Designing a nanobody against a RelE/ParE family toxin

The target is a bacterial RelE/ParE family toxin from a type II toxin-antitoxin system.

Its sequence is: MADRRPNYKVLPLPIVQKWATKKLSTAQLREGIKLVRQLRFYPAVPDLKIERCGDGLKIDIEHSSIGQQGWLRAVFCVDEKSKTIYVVHLFWKKTNAILVADRVLADQRISALKHALTRGQKPWR

The binder is a nanobody, which starts as: QVQLQESGGGLVQAGGSLRLSCTVSGRISSLSSMGWFRQAAGKGREFVAAMLLENDRTYHTDSVKGRFTISKDSAKNTMYLQMNSLKPEDTAVYYCAHSEIFFLSEEPEDYSNWGQGTQVTVSS

In silico complex, binder last:
């Protein structure tokens, strides 16, 4: 039990962090980060349903402390070189299908992130 | 390079007060967080309080809520922990810490920079 070690560091992009602090209560923020941090153990995360979403991966986060809006959705991508999972988009799940605007935004952020990482730059603020 | 330096620890009688300071040298983003942890002899580091630097949102662990207050003075690049109604069980080395993650985390591994610690001893 004490031997379970995280495989990845989880870093939400700064724009995602800013959205979360603006849109979530302190209780929601703390509970949301606990759920997103389970990705440290990716791919061994049995409590998370991970699905493909455009150029990235997504999870849906349902938790009573996140609020009456139902589910949050996080889109992330994995950088194996740095062993880092970047959360590129976080938003309220409005429908079962992801809206085109959210998929396009996530894909744009993944593209910009991959470009920066290829150049040896830190993911940006 | 970010460096943190705690000060303000010492010996105080139960019921007393202390204010700890954490001076930050180097540049940190307003989209980050800082926290206070403590470590009693023979125990692991325990979360005390944290704050988001951009909007001053704070969180305190239940055992200190109402007695301790985390705050900052951005002009002085200093974070504070005001500790009132101190109890012997508050005796510990207190550490300030900085995280690039702009979320309030109780987990020490989410903090990348740590101070050296300052001893707080509360006598009965």
């Amino acid at each position: 039990m004490a031997d379970r070690r995280p495989n990845y560091k989880v870093l939400p992009l700064p724009i995602v962090q800013k959205w979360a602090t603006k849109k979530l209560s302190t209780a929601q923020l703390r509970e949301g980060i606990k759920l997103v941090r389970q990705l440290r153990f990716y791919p061994a995360v049995p409590d998370l349903k991970i699905e493909r979403c455009g150029d990235g991966l997504k999870i849906d986060i349902e938790h009573s402390s996140i609020g009456q809006q139902g589910w949050l959705r996080a889109v992330f991508c994995v950088d194996e070189k740095s062993k880092t999972i970047y959360v590129v988009h976080l938003f309220w799940k409005k429908t079962n299908a992801i809206l085109v605007a959210d998929r396009v935004l996530a894909d744009q952020r993944i593209s910009a992130l991959k470009h920066a990482l290829t150049r040896g730059q830190k993911p940006w603020r | 390079q970010v460096q943190l330096q705690e000060s303000g620890g010492g010996l105080v009688q139960a019921g007393g007060s202390l204010r700890l300071s954490c001076t930050v040298s180097g540049r940190i983003s307003s989209l980050s967080s800082m926290g206070w942890f403590r470590q009693a002899a023979g125990k692991g580091r325990e979360f005390v309080a944290a704050m988001l630097l951009e909007n001053d949102r704070t969180y305190h662990t239940d055992s200190v809520k109402g007695r301790f207050t985390i705050s900052k003075d951005s002009a002085k690049n200093t974070m504070y922990l005001q500790m009132n109604s101190l109890k012997p069980e508050d005796t510990a080395v207190y550490y300030c810490a900085h995280s690039e993650i702009f979320f309030l985390s109780e987990e020490p591994e989410d903090y990348s920079n740590w101070g050296q610690g300052t001893q707080v001893t509360v006598s009965s």

The site on the toxin is largely helical. It includes polar Gln17, Thr21 and Thr26, hydrophobic Leu29, Ile33 and Val36, and positively charged Lys18, Arg30, Arg37 and Arg40, while a strand adds Val10, Leu11 and Pro12. Residues are numbered sequentially along each chain, without an antibody numbering scheme. All structures and binding effects here come from computation rather than measurement.

1. What happens when the nanobody's CDR2 loop takes two replacements, leucine 52 to tyrosine and tyrosine 59 to phenylalanine? Predicted binding is greatly improved, and this becomes the best design so far. Leu52 only grazes the toxin's Thr21 and Leu29, whereas the larger Tyr52 rests on its Gln17 and Thr21. Phe59, lacking the hydroxyl, keeps contact with target Arg30 and adds Thr26, Leu29 and Ile33. The nanobody also shifts: its Glu54 reaches target Lys18, its Asn55 and Arg57 gain contacts with Thr21, and its Phe102 leaves Gln17 and Thr21. Neither replacement can be credited alone.

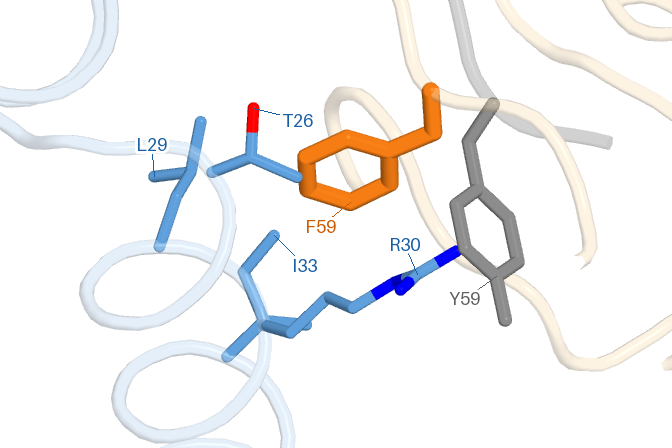
Tyrosine 59 to phenylalanine, with the old side chain in gray, the new in orange, and target Thr26, Leu29, Arg30 and Ile33 in blue. Each close-up shows one of several predicted models, with close polar atoms joined by dashes; the description keeps to bonds found in a majority of the models.

2. How does isoleucine 101 to tryptophan, in CDR3, fare? It is predicted to be neutral and is not kept. Ile101 lies against the toxin's Leu11 and Trp124, while the tryptophan leans on its Lys9 instead, and binder Leu31 loses touch with target Lys18. The bigger ring seems merely to trade contacts.

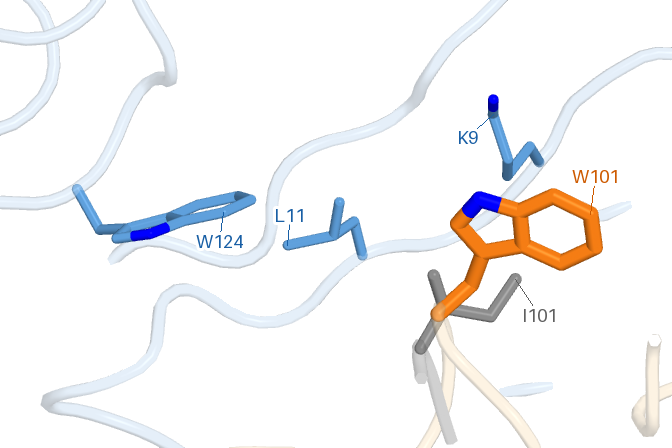
Isoleucine 101 to tryptophan, with target Lys9, Leu11 and Trp124.

3. What does tyrosine 52 to lysine do in CDR2? The variant is expected to be a much weaker binder, so Tyr52 stays. The ring covers target Gln17 and Thr21, but with lysine the nanobody cannot be placed reliably. Losing a flat surface and adding positive charge near the toxin's Lys18 are both plausible causes.

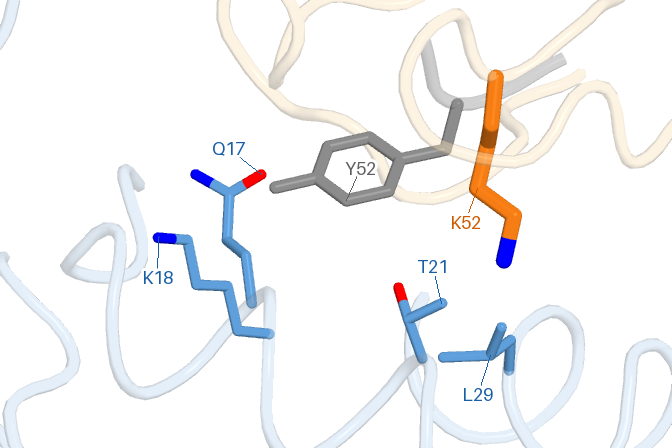
Tyrosine 52 to lysine, with target Gln17, Lys18, Thr21 and Leu29.

4. What follows from changing leucine 104 to serine in CDR3? Predicted binding is reduced, and leucine is retained. Leu104 just brushes the toxin's Thr21, Leu29 and Ile33, and serine makes no lasting contact. The cost may be indirect, since binder Glu54, Asn55 and Arg57 lose contacts with target Lys18 and Thr21.

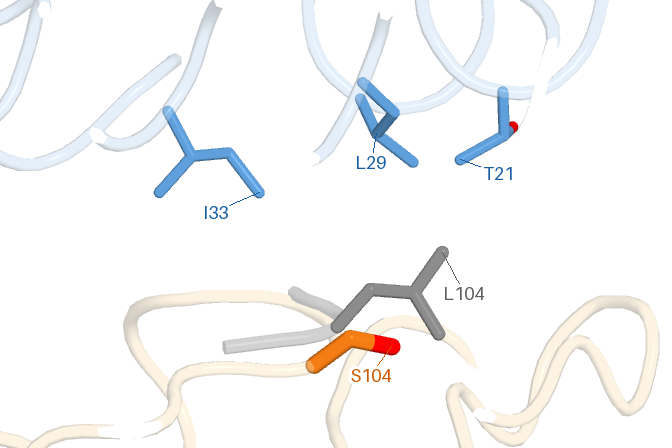
Leucine 104 to serine, with target Thr21, Leu29 and Ile33.

5. What about phenylalanine 59 to tyrosine in CDR2, together with phenylalanine 103 to tyrosine in CDR3? The pair scores far below the best design so far and is dropped. Both phenylalanines touch target Leu29 and Ile33, and Phe103 also meets the toxin's Pro12, Gln17, Ala20 and Thr21. With the tyrosines, no dependable arrangement of the complex emerges. A hydroxyl may be costly to bury on this surface, but the step does not show which position is responsible.

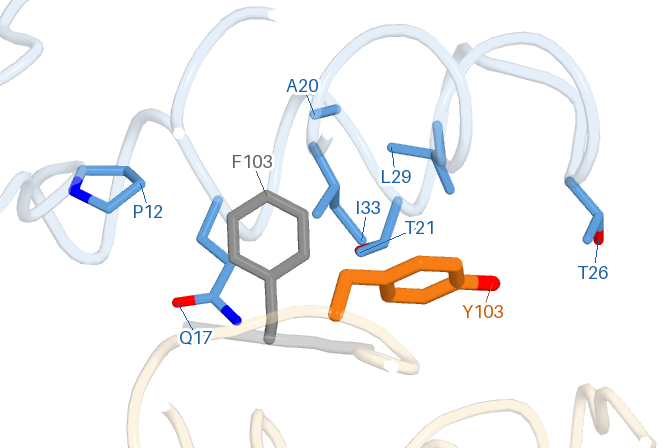
Phenylalanine 103 to tyrosine, with target Pro12, Gln17, Ala20, Thr21, Leu29 and Ile33 among the residues drawn.

6. Does isoleucine 101 to leucine change anything? It is predicted to be strongly deleterious, so Ile101 remains. Leucine gives up the packing on target Leu11 and Trp124 and only skims Pro12. In CDR2, Tyr52, Glu54 and Arg57 lose packing on the toxin's Gln17, Lys18 and Thr21, respectively. The two side chains differ only in branching, which suggests that shape here affects how the whole nanobody sits.

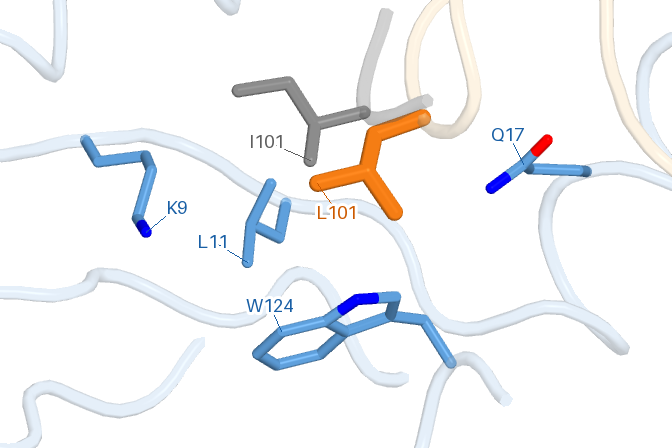
Isoleucine 101 to leucine, with target Lys9, Leu11, Gln17 and Trp124.

7. How does the design respond to leucine 104 to valine? Predicted binding is sharply reduced, and the replacement is discarded. Of leucine's light contacts with target Thr21, Leu29 and Ile33, valine keeps only the last. Binder Arg57 also stops packing on Thr21 and Leu29, and binder Phe59 on Ile33. Branching next to the backbone may disturb the loop, though valine's own contacts do not explain so large a drop.

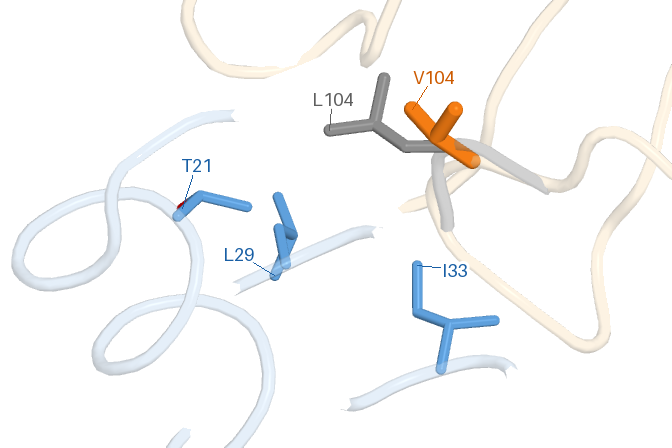
Leucine 104 to valine, with target Thr21, Leu29 and Ile33.

8. What is the effect of tyrosine 52 to arginine? It is expected to hurt badly, and tyrosine is kept. Where Tyr52 sits on target Gln17 and Thr21, arginine leaves the nanobody with no trustworthy placement. As with lysine, a flexible positive side chain seems ill suited to the neighborhood of the toxin's Lys18.

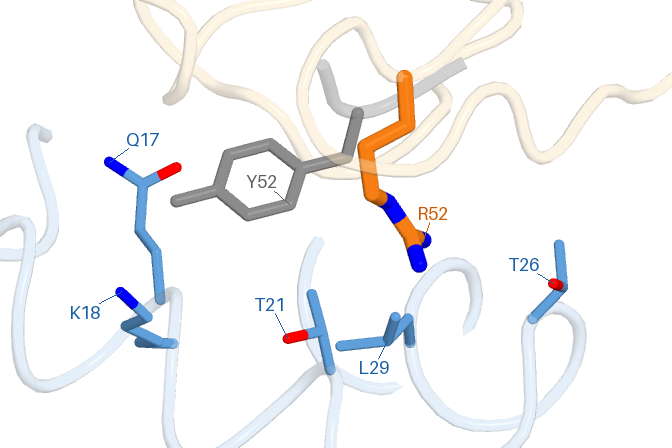
Tyrosine 52 to arginine, with target Gln17, Lys18, Thr21, Thr26 and Leu29.

9. What does phenylalanine 103 to proline do in CDR3? It is predicted to be beneficial and is carried forward. Proline keeps the ring's contacts with target Gln17 and Thr21 but gives up Pro12, Ala20, Leu29 and Ile33. Binder Arg57 and Phe59 also let go of Leu29 and Ile33, respectively. In return, CDR2 closes on the toxin's Lys18: Tyr52 packs against it and hydrogen-bonds to its backbone, and Glu54 forms a salt bridge with it. Proline restricts the backbone, and may hold CDR3 in a shape that permits this fit.

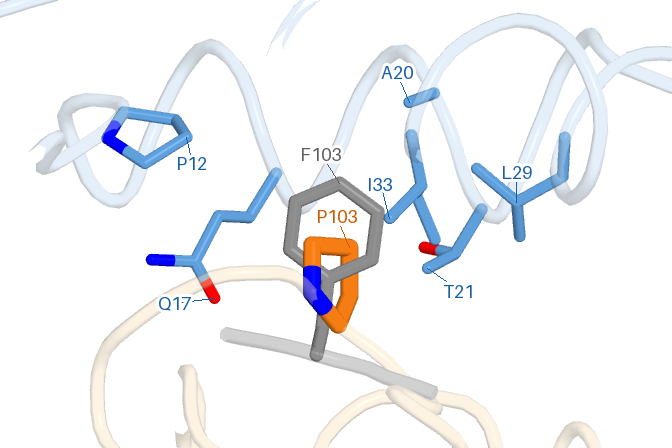
Phenylalanine 103 to proline, with target Pro12, Gln17, Ala20, Thr21, Leu29 and Ile33.

10. How do asparagine 55 to methionine in CDR2 and glutamate 106 to aspartate in CDR3 fare together? The result is expected to be a weaker binder, so neither is kept. Methionine exchanges a hydrogen bond to target Thr21 for packing on Thr21 and Lys22, while aspartate preserves the salt bridge to target Arg30. Binder Tyr52 loses its bond to the Lys18 backbone, and binder Phe59 its contact with Leu29. The lost hydrogen bonds may matter, but the two replacements are not tested apart.

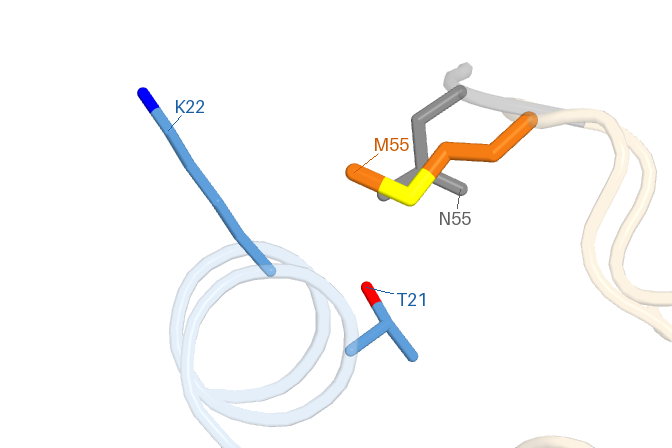
Asparagine 55 to methionine, with target Thr21 and Lys22.

11. What comes of glutamate 107 to glutamine in CDR3? Predicted binding is essentially unchanged, and Glu107 stays. Either side chain lies against the toxin's Arg37 without a salt bridge, which may be why the charge is dispensable. The hydrogen bond from binder Tyr52 to the backbone of target Lys18 disappears at no evident cost.

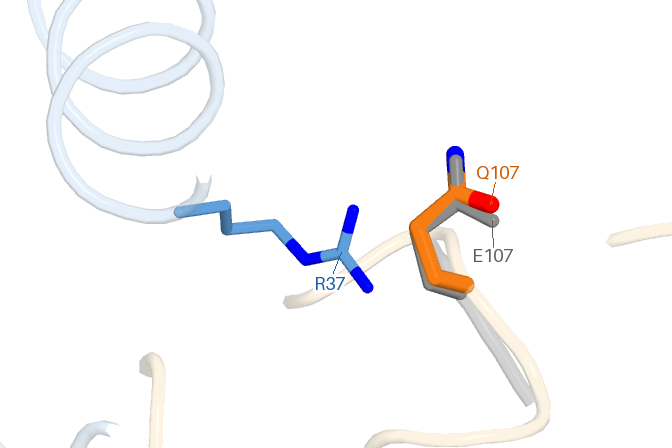
Glutamate 107 to glutamine, with target Arg37.

12. Where does isoleucine 101 to glutamine leave the design? It scores about level with the best design so far and is not adopted. Glutamine holds on to target Leu11, reaches Lys9 and uses its backbone to hydrogen-bond to Gln17, while binder Tyr52 loses its bond to Lys18. Position 101 apparently need not be hydrophobic.

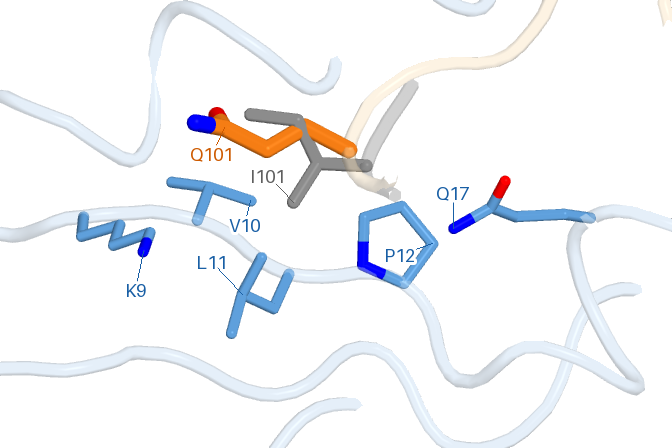
Isoleucine 101 to glutamine, with target Lys9, Val10, Leu11, Pro12 and Gln17.

13. With Pro103 now in the nanobody, what does tyrosine 52 to arginine do? It scores far below the best design so far and is rejected. Arginine touches target Gln17 and Thr21, even hydrogen-bonding to Gln17, but lacks tyrosine's contacts with Lys18. Binder Glu54 loses its salt bridge to Lys18, and binder Glu100 its backbone hydrogen bond to Gln17. This again suggests that positive charge is unwelcome beside that lysine.

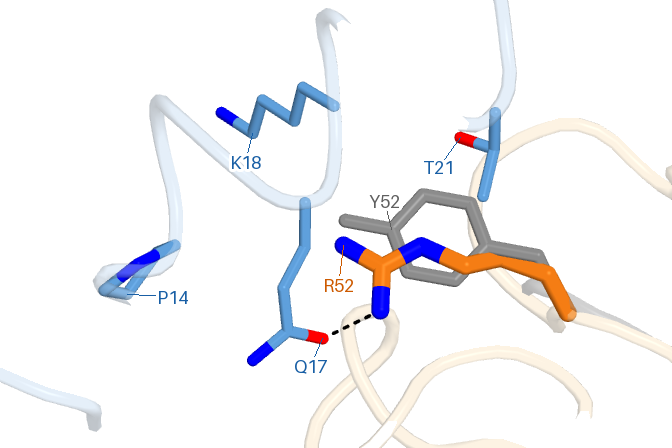
Tyrosine 52 to arginine, with target Pro14, Gln17, Lys18 and Thr21.

14. What about leucine 104 to glycine? This step is predicted to be neutral, and leucine remains. Its faint contacts with target Thr21 and Leu29 vanish, binder Ile101 gains target Pro12, and binder Phe59 loses target Thr26. The side chain thus seems dispensable here. Serine and valine were tried beside Phe103, so the contrast may reflect either the neighboring proline or glycine's own flexibility.

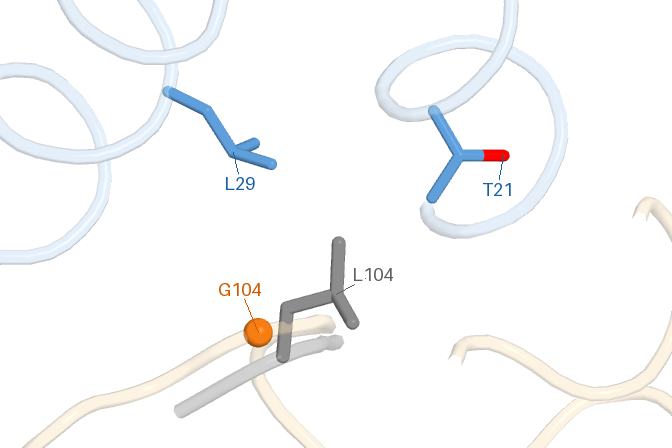
Leucine 104 to glycine, with target Thr21 and Leu29.

15. How does phenylalanine 59 to glutamine fare in CDR2? It is expected to help, and it joins the best design so far. Phe59 lies against the toxin's Thr26, Leu29 and Arg30, whereas glutamine touches only Thr26, so the contacts do not explain the gain. Possibly a polar amide suits a partly exposed spot better than a hydrophobic ring does.

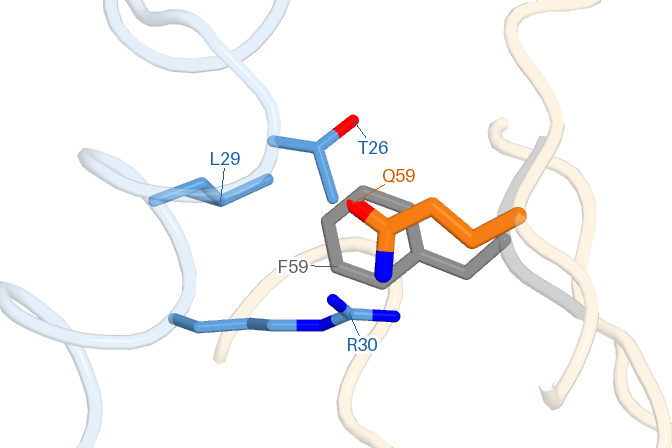
Phenylalanine 59 to glutamine, with target Thr26, Leu29 and Arg30.

16. In the nanobody carrying Gln59, what is the effect of glutamate 107 to glutamine? Predicted binding is again about the same, so glutamate is retained. Both residues rest on target Arg37, consistent with a contact that depends little on charge.

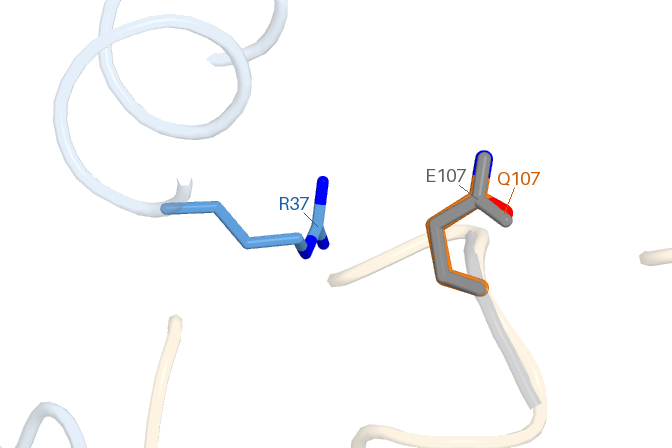
Glutamate 107 to glutamine, beside target Arg37.

17. What happens with glutamate 54 to arginine in CDR2? The replacement is predicted to be deleterious and is dropped. Glu54 packs against the toxin's Lys18 and forms a salt bridge with it. Arginine puts a positive charge close to that same lysine, probably turning attraction into repulsion.

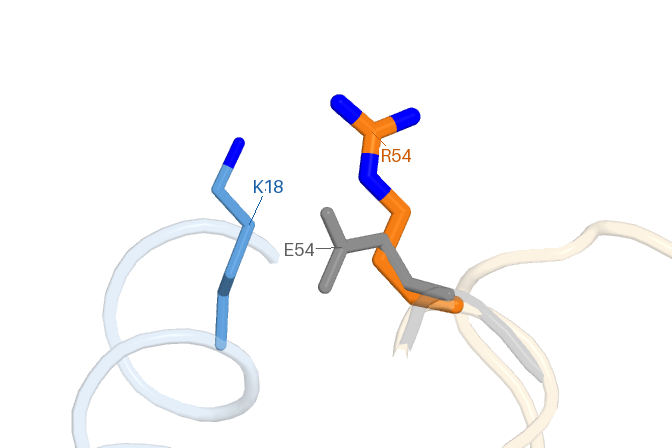
Glutamate 54 to arginine, with target Lys18.

18. What do leucine 31 to aspartate in CDR1 and aspartate 56 to glycine in CDR2 do together? They are expected to make little difference, and neither is kept. Leu31 touches target Pro14 and Lys18, while aspartate keeps only Pro14 and forms no salt bridge with the lysine. Binder position 56 has no stable contact with the toxin either way.

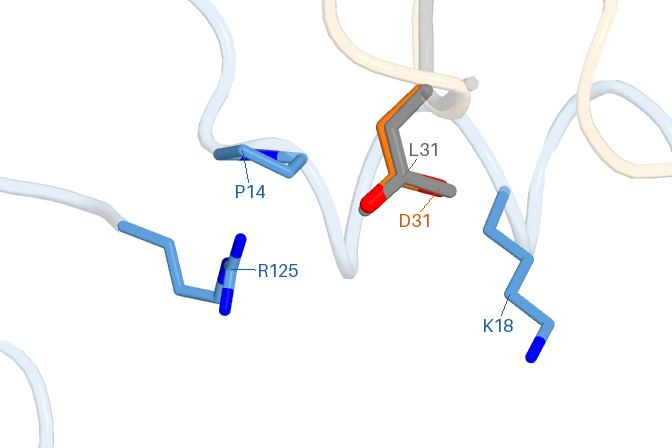
Leucine 31 to aspartate, with target Pro14, Lys18 and Arg125.

The best design overall comes from step 15 and carries leucine 52 to tyrosine, tyrosine 59 to glutamine and phenylalanine 103 to proline. It is expected to be a much stronger binder than the starting nanobody, though confidence in its modelled interface is moderate.

Its sequence is: QVQLQESGGGLVQAGGSLRLSCTVSGRISSLSSMGWFRQAAGKGREFVAAMYLENDRTQHTDSVKGRFTISKDSAKNTMYLQMNSLKPEDTAVYYCAHSEIFPLSEEPEDYSNWGQGTQVTVSS

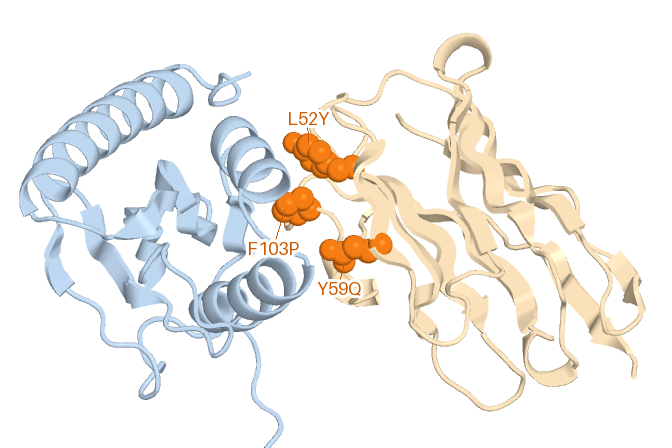
The final complex, with the target in pale blue, the binder in pale orange and the side chains that differ from the start as orange spheres.

What, then, does this toxin want from a binder? Around its Gln17, Lys18 and Thr21, the predictions favor a CDR2 with aromatic Tyr52 and acidic Glu54, supported by hydrogen bonds from Asn55 and Arg57. They prefer proline to phenylalanine at binder position 103 and, with that proline present, glutamine to phenylalanine at 59, although both touch less of the target. In the final model, binder Phe102 covers the hydrophobic patch of target Val10, Pro12, Ile33 and Val36, while binder Glu106, Glu109 and Asp110 pair with the row of target Arg30, Arg37 and Arg40. The charge at binder position 107 appears optional.

The predictions disfavor positive side chains at binder positions 52 and 54, near the toxin's Lys18, as well as the combination of Met55 and Asp106. In the nanobody with Phe103, they also count against leucine at 101, serine or valine at 104, and changing both 59 and 103 to tyrosine, so chemical similarity alone is a poor guide to what this site tolerates.